# A nanobody against a TACK group endonuclease

## The starting interface

The starting design was a 117-residue nanobody that set all three CDR loops against a largely hydrophobic face of its target, an endonuclease from the TACK group of archaea, or possibly one domain of it. All structures and binding outcomes here came from computation, not measurement. Residues are numbered sequentially along each chain, without an antibody numbering scheme.

Target sequence: MVSEVVARRRNAFNVERRLVKLLSTNPENHVFRVPVSGVGEHFPDVFMVNNIEDRIVAFEVKVTSGKKVKIKGFQVSKLFRFLDAFKRYSKREAVLAVWFSSAQKWVFKRVDSLFSVDMVVTVEDESDWTPNVRLRGKA

Starting nanobody: EVQLVESGGGLVQPGGSLRLSCVGSGRIEDYLFIGWYRQAPGQEPEFLARIIFGYLLDYADSVKGRFTISRDLAKSTVYLQMDYLKPEDTAVYYCNALTFSSPGEAWGQGTQVTVSS

In silico complex, binder last:
């Protein structure tokens, strides 16, 4: 029997896989979806490593059918704590990835603060971070 | 929580080889990363190599080409093959890991590698 909890987990899983597929169109990106085991508050939803660019990106991923989503400050701070284990990478980026399912649109927001603050992302926001992805047919 | 036990250190002549082993209490697929650092007296710890998510290999520039990290899934073991050893490779070598089931990095007790005539 599929419950509302199972349906919400399926939606979150599907949107994370969508992000993984998008980022993986660049074959130099190694993209990982982190399991939903009991320490999820310590890890990003998705992270990406690009050794050519000396770059690691940690993502918090949200999906909504509405026009806005609120992201709690602790979800932001966990991205920075995760990235601290990877200080050998010169480019360490924390990114909020929001899929607005009704608009069929990603909004990507770079996180620059070391302090945990709640954020609101709307479908009308412009992305201030762009995935390094290749056009179809090159990789 | 996760326990890491290193072995394989010892005395070796310059130009020689050693293989270090790290046996972890977790399965390899349970590690976000597992790998190796070293520390010589009076120095900061130095990253050497790690396996991310069980397959992505990450090496420090200083050891690329001389050191090879590998794993044996059945034995829950990660290896560091060290070739063409030099006196400056003398250090205590530590296994280091982060699992999906624990918030903190785990460290082994260390194994001494000494490269000397």
């Amino acid at each position: 029997m599929v419950s509302e909890v199972v349906a919400r987990r399926r939606n979150a899983f599907n949107v994370e896989r969508r992000l993984v597929k998008l980022l993986s169109t660049n074959p130099e990106n190694h993209v990982f979806r982190v399991p939903v085991s009991g320490v999820g508050e310590h890890f990003p939803d998705v992270f990406m490593v690009n050794n050519i660019e000396d770059r690691i990106v940690a993502f918090e991923v949200k999906v909504t059918s509405g026009k806005k989503v609120k992201i709690k400050g602790f979800q932001v701070s966990k991205l920075f704590r995760f990235l601290d284990a990877f200080k050998r990478y010169s480019k360490r980026e924390a990114v909020l990835a929001v899929w607005f399912s009704s608009a069929q649109k990603w909004v990507f927001k770079r996180v620059d603060s070391l302090f945990s603050v709640d954020m609101v992302v709307t479908v009308e926001d412009e992305s201030d971070w762009t995935p390094n992805v290749r056009l179809r047919g090159k990789a | 929580e996760v326990q890491l036990v290193e072995s394989g250190g010892g005395l070796v002549q310059p130009g020689g080889s050693l293989r270090l082993s790290c046996v972890g209490s977790g399965r390899i697929e349970d590690y976000l990363f597992i790998g190796w650092y070293r520390q010589a007296p009076g120095q900061e710890p130095e990253f050497l190599a790690r396996i991310i998510f069980g397959y992505l290999l990450d090496y420090a520039d200083s050891v690329k080409g001389r050191f090879t990290i590998s794993r044996d899934l059945a034995k829950s073991t990660v290896y560091l093959q060290m070739d063409y050893l030099k006196p400056e490779d003398t250090a205590v070598y530590y296994c280091n890991a982060l699992t999906f089931s624990s918030p903190g990095e785990a460290w082994g007790q260390g194994t001494q590698v000494t490269v000397s005539s």

In CDR1, L32 sat among the target's F43, F47, F82 and F86, while F33 met the helical A85 and neighboring F86. CDR2 laid I52, F53, Y55 and L56 over the target strand carrying F32, and its D58 formed a salt bridge with target R88, which also met the binder's framework F47. From CDR3, L98, F100 and P103 reached target loop residues F43, V34, P35 and H42.

## Around target A85

Step 1 made the CDR2 edit R50->M, and the predicted effect was positive. The arginine had hydrogen-bonded to the backbone of target A85 and rested against F86. Methionine only grazed target R88, while the binder's E105 gained a contact with A85. Removing a positive charge near R88 and a hydrophobic surface may have outweighed the lost hydrogen bond. M50 was carried forward.

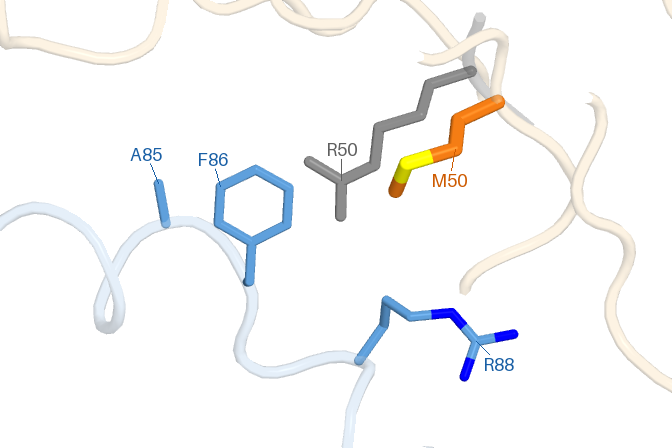
R50->M beside target A85, F86 and R88, with the old side chain gray, the new one orange and target residues blue. Throughout, dashed lines are the polar contacts of just the one model drawn; the description keeps to bonds found in a majority of the models.

Step 2 tried E105->K in CDR3, which made predicted binding much weaker. Glutamate had lain against target A85, but with lysine the complex could not be modelled reliably. Charge reversal may suit this arginine- and lysine-rich target poorly, although the A85 contact alone did not explain the loss. E105 stayed.

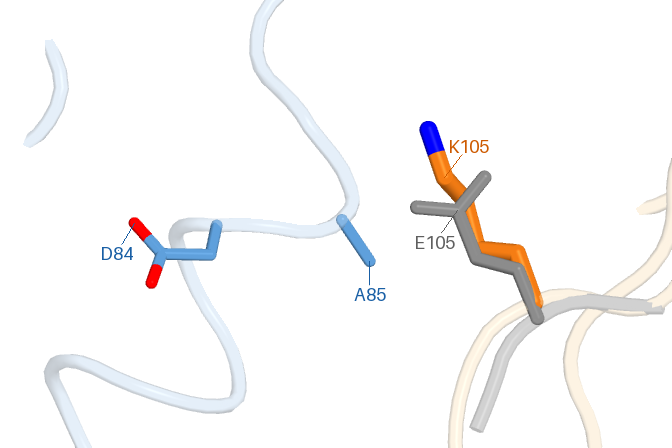
E105->K near target D84 and A85, with the variant laid onto the earlier pose.

## The hydrophobic face and its polar rim

In step 3, the CDR2 edit L56->I was expected to hurt greatly. Leucine had fitted against H30, F32 and V49 on the target's strands, whereas isoleucine left the binder's placement uncertain. The two are equal in size, but isoleucine branches closer to the backbone, so shape probably mattered here. Leucine was retained.

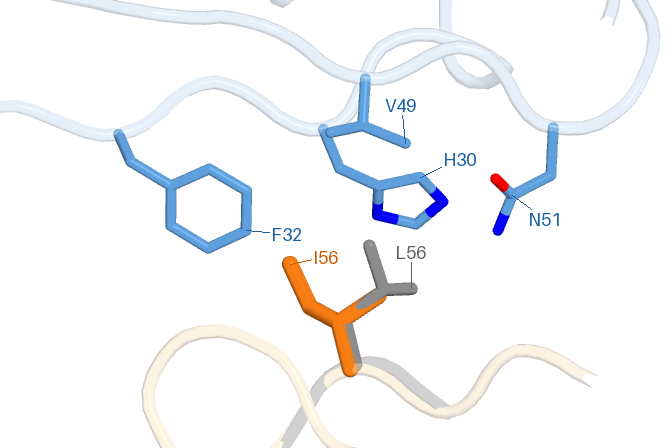
L56->I among target H30, F32, V49 and N51, with the variant laid onto the earlier pose.

Step 4 introduced L32->A in CDR1, with a strongly negative predicted effect. Leucine had reached into the cluster of target F43, F47, F82 and F86, and no dependable complex emerged without it. Alanine's methyl group was probably too small to fill the space between those rings. The edit was dropped.

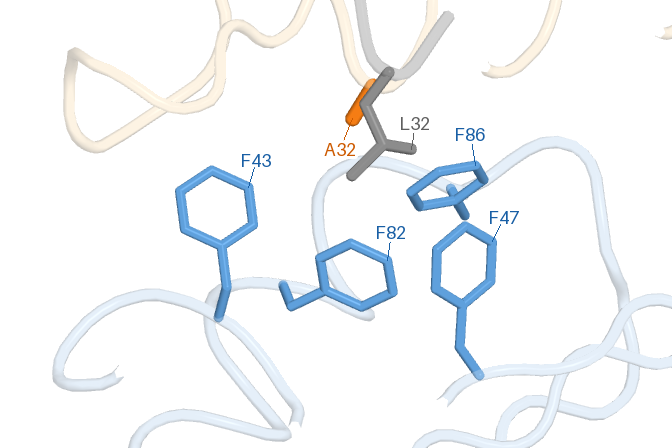
L32->A amid target F43, F47, F82 and F86.

Step 5 combined Y55->F and D58->L in CDR2, and predicted binding fell sharply. Y55 had leaned on target F32, while D58 had touched N51, paired with R88 and hydrogen-bonded to Y89. The variant had no clear binding arrangement. Leucine cannot make aspartate's polar bonds, a plausible cause, but the tyrosine's hydroxyl was lost at the same time. Neither edit was kept.

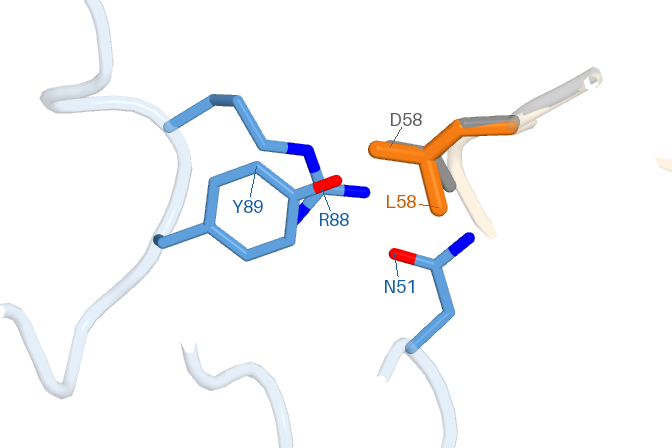
D58->L near target N51, R88 and Y89, with the variant laid onto the earlier pose.

Step 6 paired Y55->A with S101->M in CDR3, and again predicted binding was far weaker. Alanine removed the ring that had met target F32, while S101 had made no consistent contact. The resulting complex was too uncertain to interpret. Lost aromatic contact or a disturbed CDR3 could each have been responsible, and both edits were discarded.

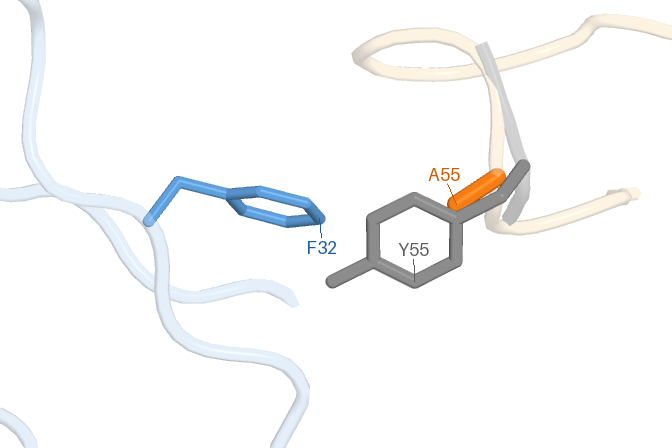
Y55->A beside target F32, with the variant laid onto the earlier pose.

Step 7 tested D58->Y alone, and its predicted effect was heavily negative. The binder lost its well-defined position on the target. Tyrosine can hydrogen-bond, but it is bulky and uncharged, so it probably could not replace aspartate between target N51, R88 and Y89. D58 remained.

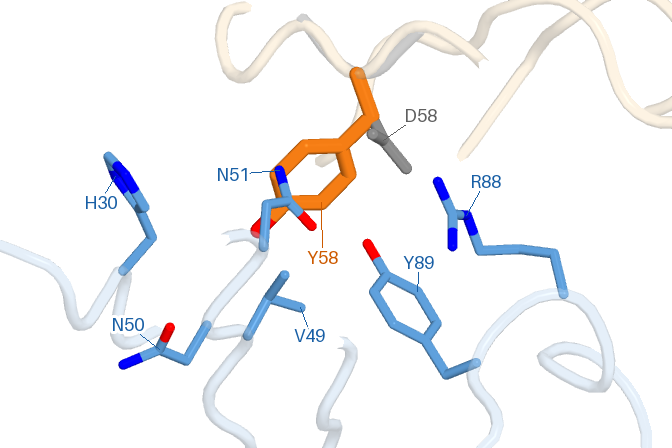
D58->Y near target H30, V49, N51, R88 and Y89, with the variant laid onto the earlier pose.

In step 8, L56->D together with the CDR3 edit T99->I was expected to hurt badly. Leucine had covered target H30, F32 and V49, whereas T99 had only brushed F43. No trustworthy arrangement was found for the variant. Burying a carboxylate against that mostly nonpolar patch would probably be costly, though T99->I may also have contributed. The pair was set aside.

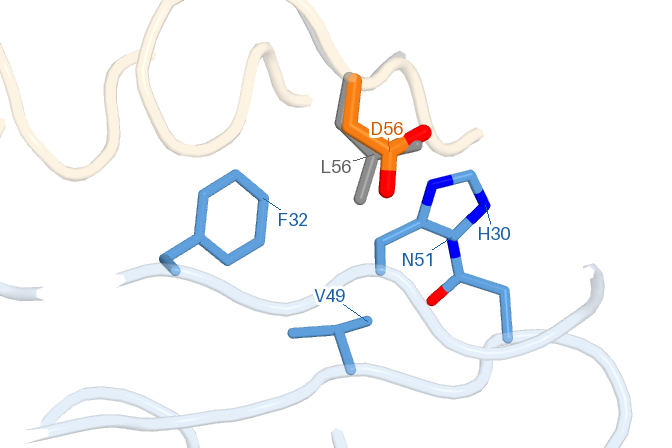
L56->D among target H30, F32, V49 and N51, with the variant laid onto the earlier pose.

Step 9 made the CDR1 edit F33->L, and predicted binding was much weaker. Phenylalanine had touched both A85 and F86 of the target, while leucine reached only F86. The binder's M50 gained contacts with target R88 and Y89. Leucine's forked shape may have fitted poorly, but these modest contact changes did not explain so large a drop. The edit was rejected.

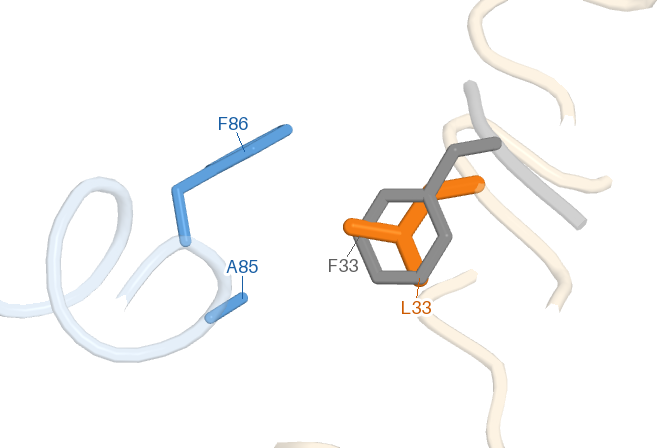
F33->L beside target A85 and F86.

Step 10 tried L56->P, with a large negative predicted effect. The fit against target H30, F32 and V49 gave way to an unresolved complex. Proline has less reach than leucine and constrains the backbone. Like the isoleucine result, this suggested that hydrophobicity alone was not enough at this position, and L56 stayed.

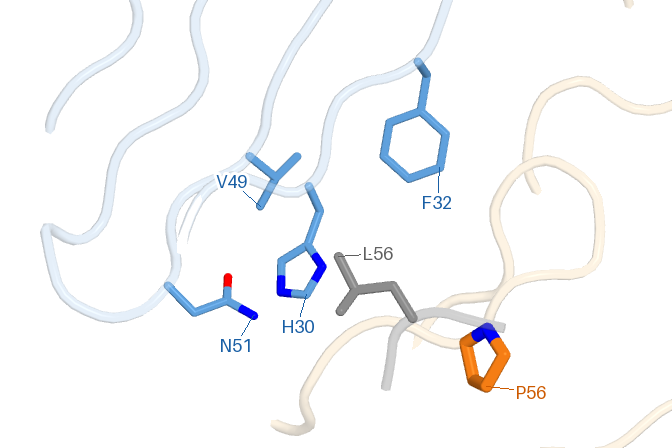
L56->P among target H30, F32, V49 and N51.

## Near target R88

The edit in step 11 was Y59->E in CDR2, and it was expected to hurt considerably. Tyrosine had made only glancing contact with target R88, and glutamate made no lasting contact despite its complementary charge. The contacts did not account for the result, although tyrosine may have supported the nanobody's own structure. Y59 was kept.

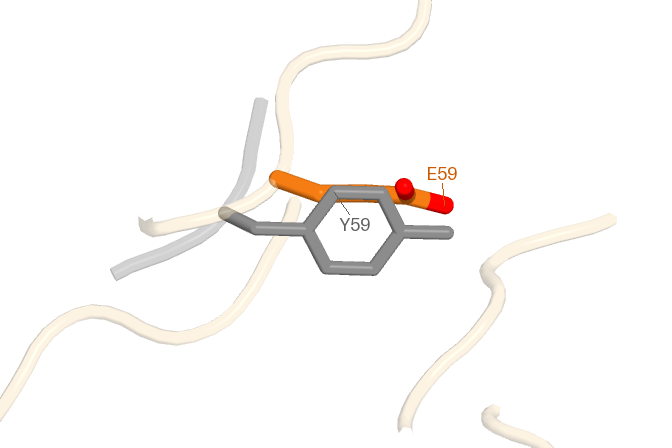
Y59->E, with no target residue close enough to be drawn.

With D58->V in step 12, predicted binding became far weaker, and the binder could no longer be placed with confidence. Valine is near aspartate in size but offers neither a charge for target R88 nor a hydrogen-bond acceptor for Y89. Taken with the tyrosine result, this pointed to a need for the carboxylate itself, which was retained.

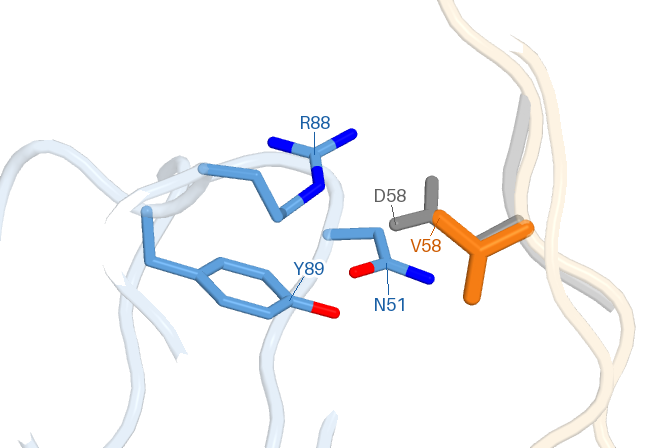
D58->V near target N51, R88 and Y89, with the variant laid onto the earlier pose.

## The target's phenylalanines and flanking loops

Step 13 made the CDR3 edit L98->M, and predicted binding was stronger. Both side chains lay against target F43, and the binder's M50 now made fuller contact with R88. Methionine is unbranched and flexible, and its sulfur interacts well with aromatic rings, so it may have settled more closely against F43. M98 joined M50 in the best design so far.

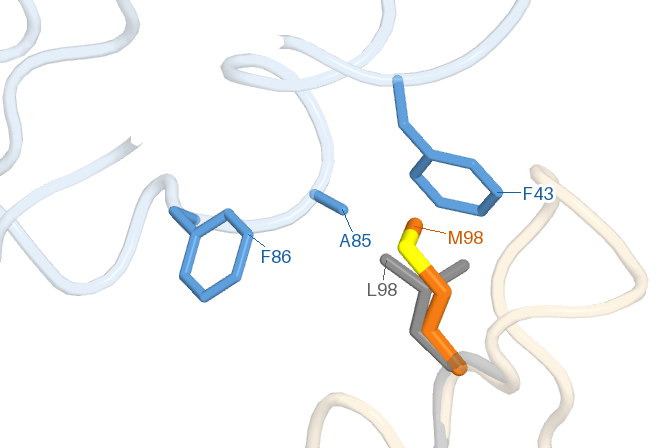
L98->M beside target F43, A85 and F86.

Step 14 combined F33->Y with F100->Y in CDR3, and the predicted effect was strongly negative. Y33 preserved the contacts with target A85 and F86, while Y100 kept P35 but lost V34. Either new hydroxyl might have been awkward on a nonpolar surface, and their effects could not be separated. Neither was carried forward.

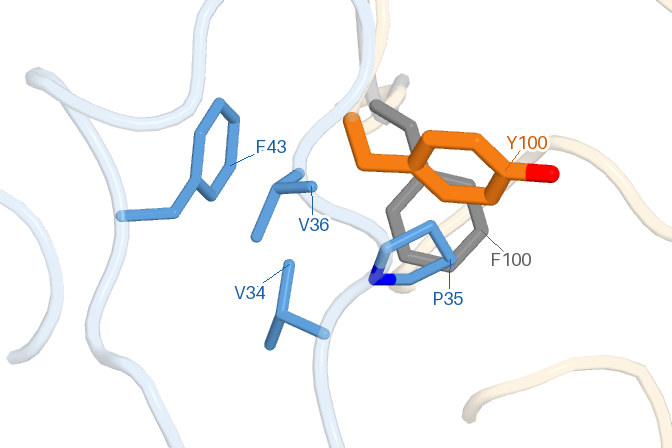
F100->Y near target V34, P35, V36 and F43.

In step 15, the pair Y55->N and D58->N was expected to hurt. The binder shifted on the target, and neither asparagine found a stable partner. Y55's contact with target F32 disappeared, along with D58's links to N51, R88 and Y89 and M50's contact with R88. Losing the ring, the charge or both may have released CDR2, and the pair was dropped.

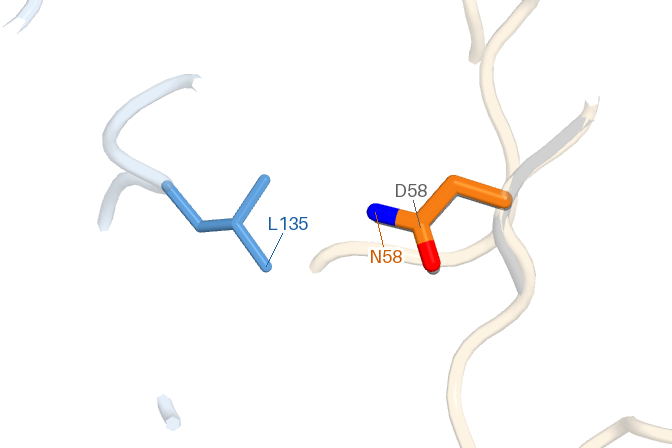
D58->N near target L135, with the old binder laid onto the new pose.

Step 16 tried I52->T in CDR2, which left predicted binding much weaker. Isoleucine had spanned target F32 and F47, but threonine yielded no convincing complex. Threonine branches in the same place yet is smaller and polar, so it probably covered the two rings poorly. I52 remained.

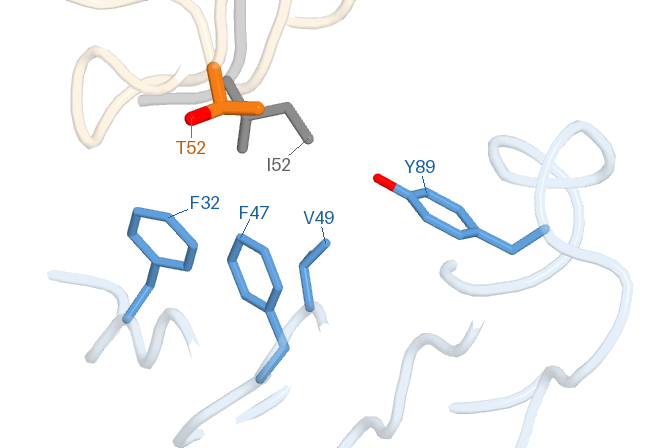
I52->T among target F32, F47, V49 and Y89, with the variant laid onto the earlier pose.

Step 17 combined F33->M with F53->W in CDR2, and the predicted effect was positive. M33 kept target F86 but lost A85, while W53 kept target F32 and F47 and also reached P35. Nearby, the binder's I52 gained target F86 and M98 gained F82, while L32 lost F86 and F100 lost V34 and P35.

The larger tryptophan ring and flexible methionine may have let the hydrophobic core rearrange, though neither edit could be credited alone. Since M33 gave up A85 just as L33 had, that contact did not appear essential. Both edits were carried forward.

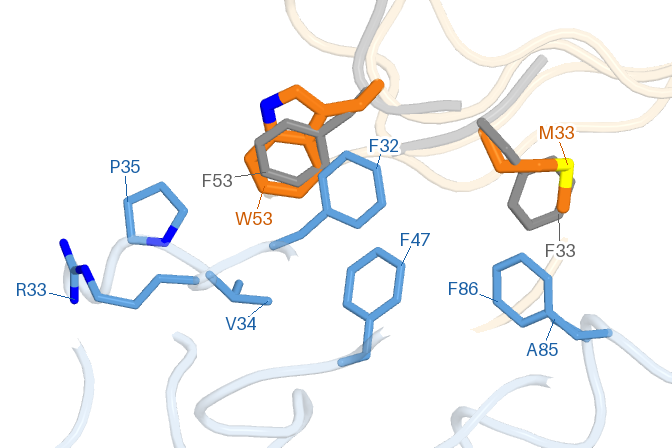
F53->W and F33->M near target F32, P35, F47, A85 and F86.

## Beside target N51

Step 18 made the CDR2 edit L57->I, and predicted binding was essentially unchanged. Both side chains only skimmed target N51, so branching probably mattered little at this peripheral position. L57 was left in place.

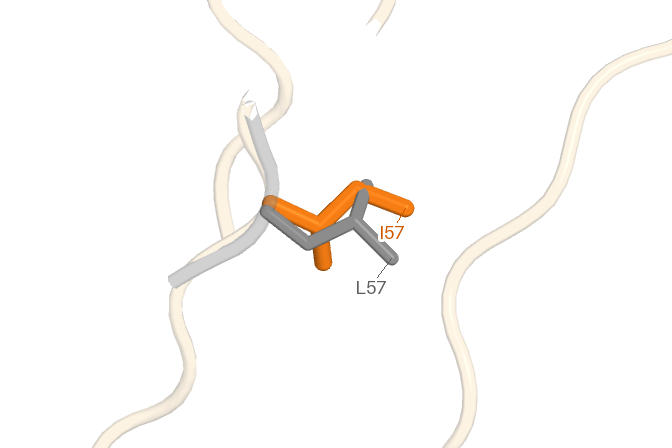
L57->I, with no target residue close enough to be drawn.

## What the target favors

The best design overall came from step 17 and carried F33->M, R50->M, F53->W and L98->M. Its predicted binding was far stronger than that of the starting design, and its interface was modelled with confidence.

Final nanobody: EVQLVESGGGLVQPGGSLRLSCVGSGRIEDYLMIGWYRQAPGQEPEFLAMIIWGYLLDYADSVKGRFTISRDLAKSTVYLQMDYLKPEDTAVYYCNAMTFSSPGEAWGQGTQVTVSS

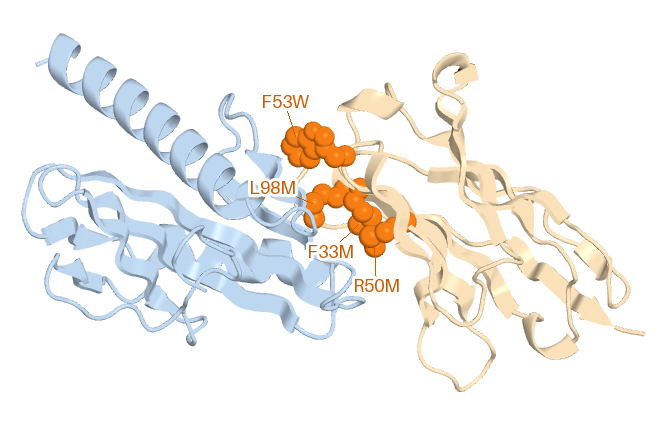
The final complex, with the target pale blue, the binder pale orange and side chains that differ from the start as orange spheres.

The predictions favored well-fitted hydrophobic side chains over the target's phenylalanines. The binder's L32 and M98 covered the cluster around target F43 and F82, and M33 and M50 met F86. The binder's I52, W53 and Y55 covered target F32, with leucine preferred at position 56 against H30, F32 and V49. The evidence for M33, W53 and Y55 came only from paired edits.

At the rim, the predictions favored aspartate at binder position 58, salt-bridged to target R88, along with glutamate at 105 and tyrosine at 59. They argued against positive charge at 50 or 105, uncharged replacements for D58, and smaller side chains at 32 or 52. Even the conservative edits L56->I and F33->L were predicted to be costly, so this surface appeared to need the right shape as well as hydrophobicity.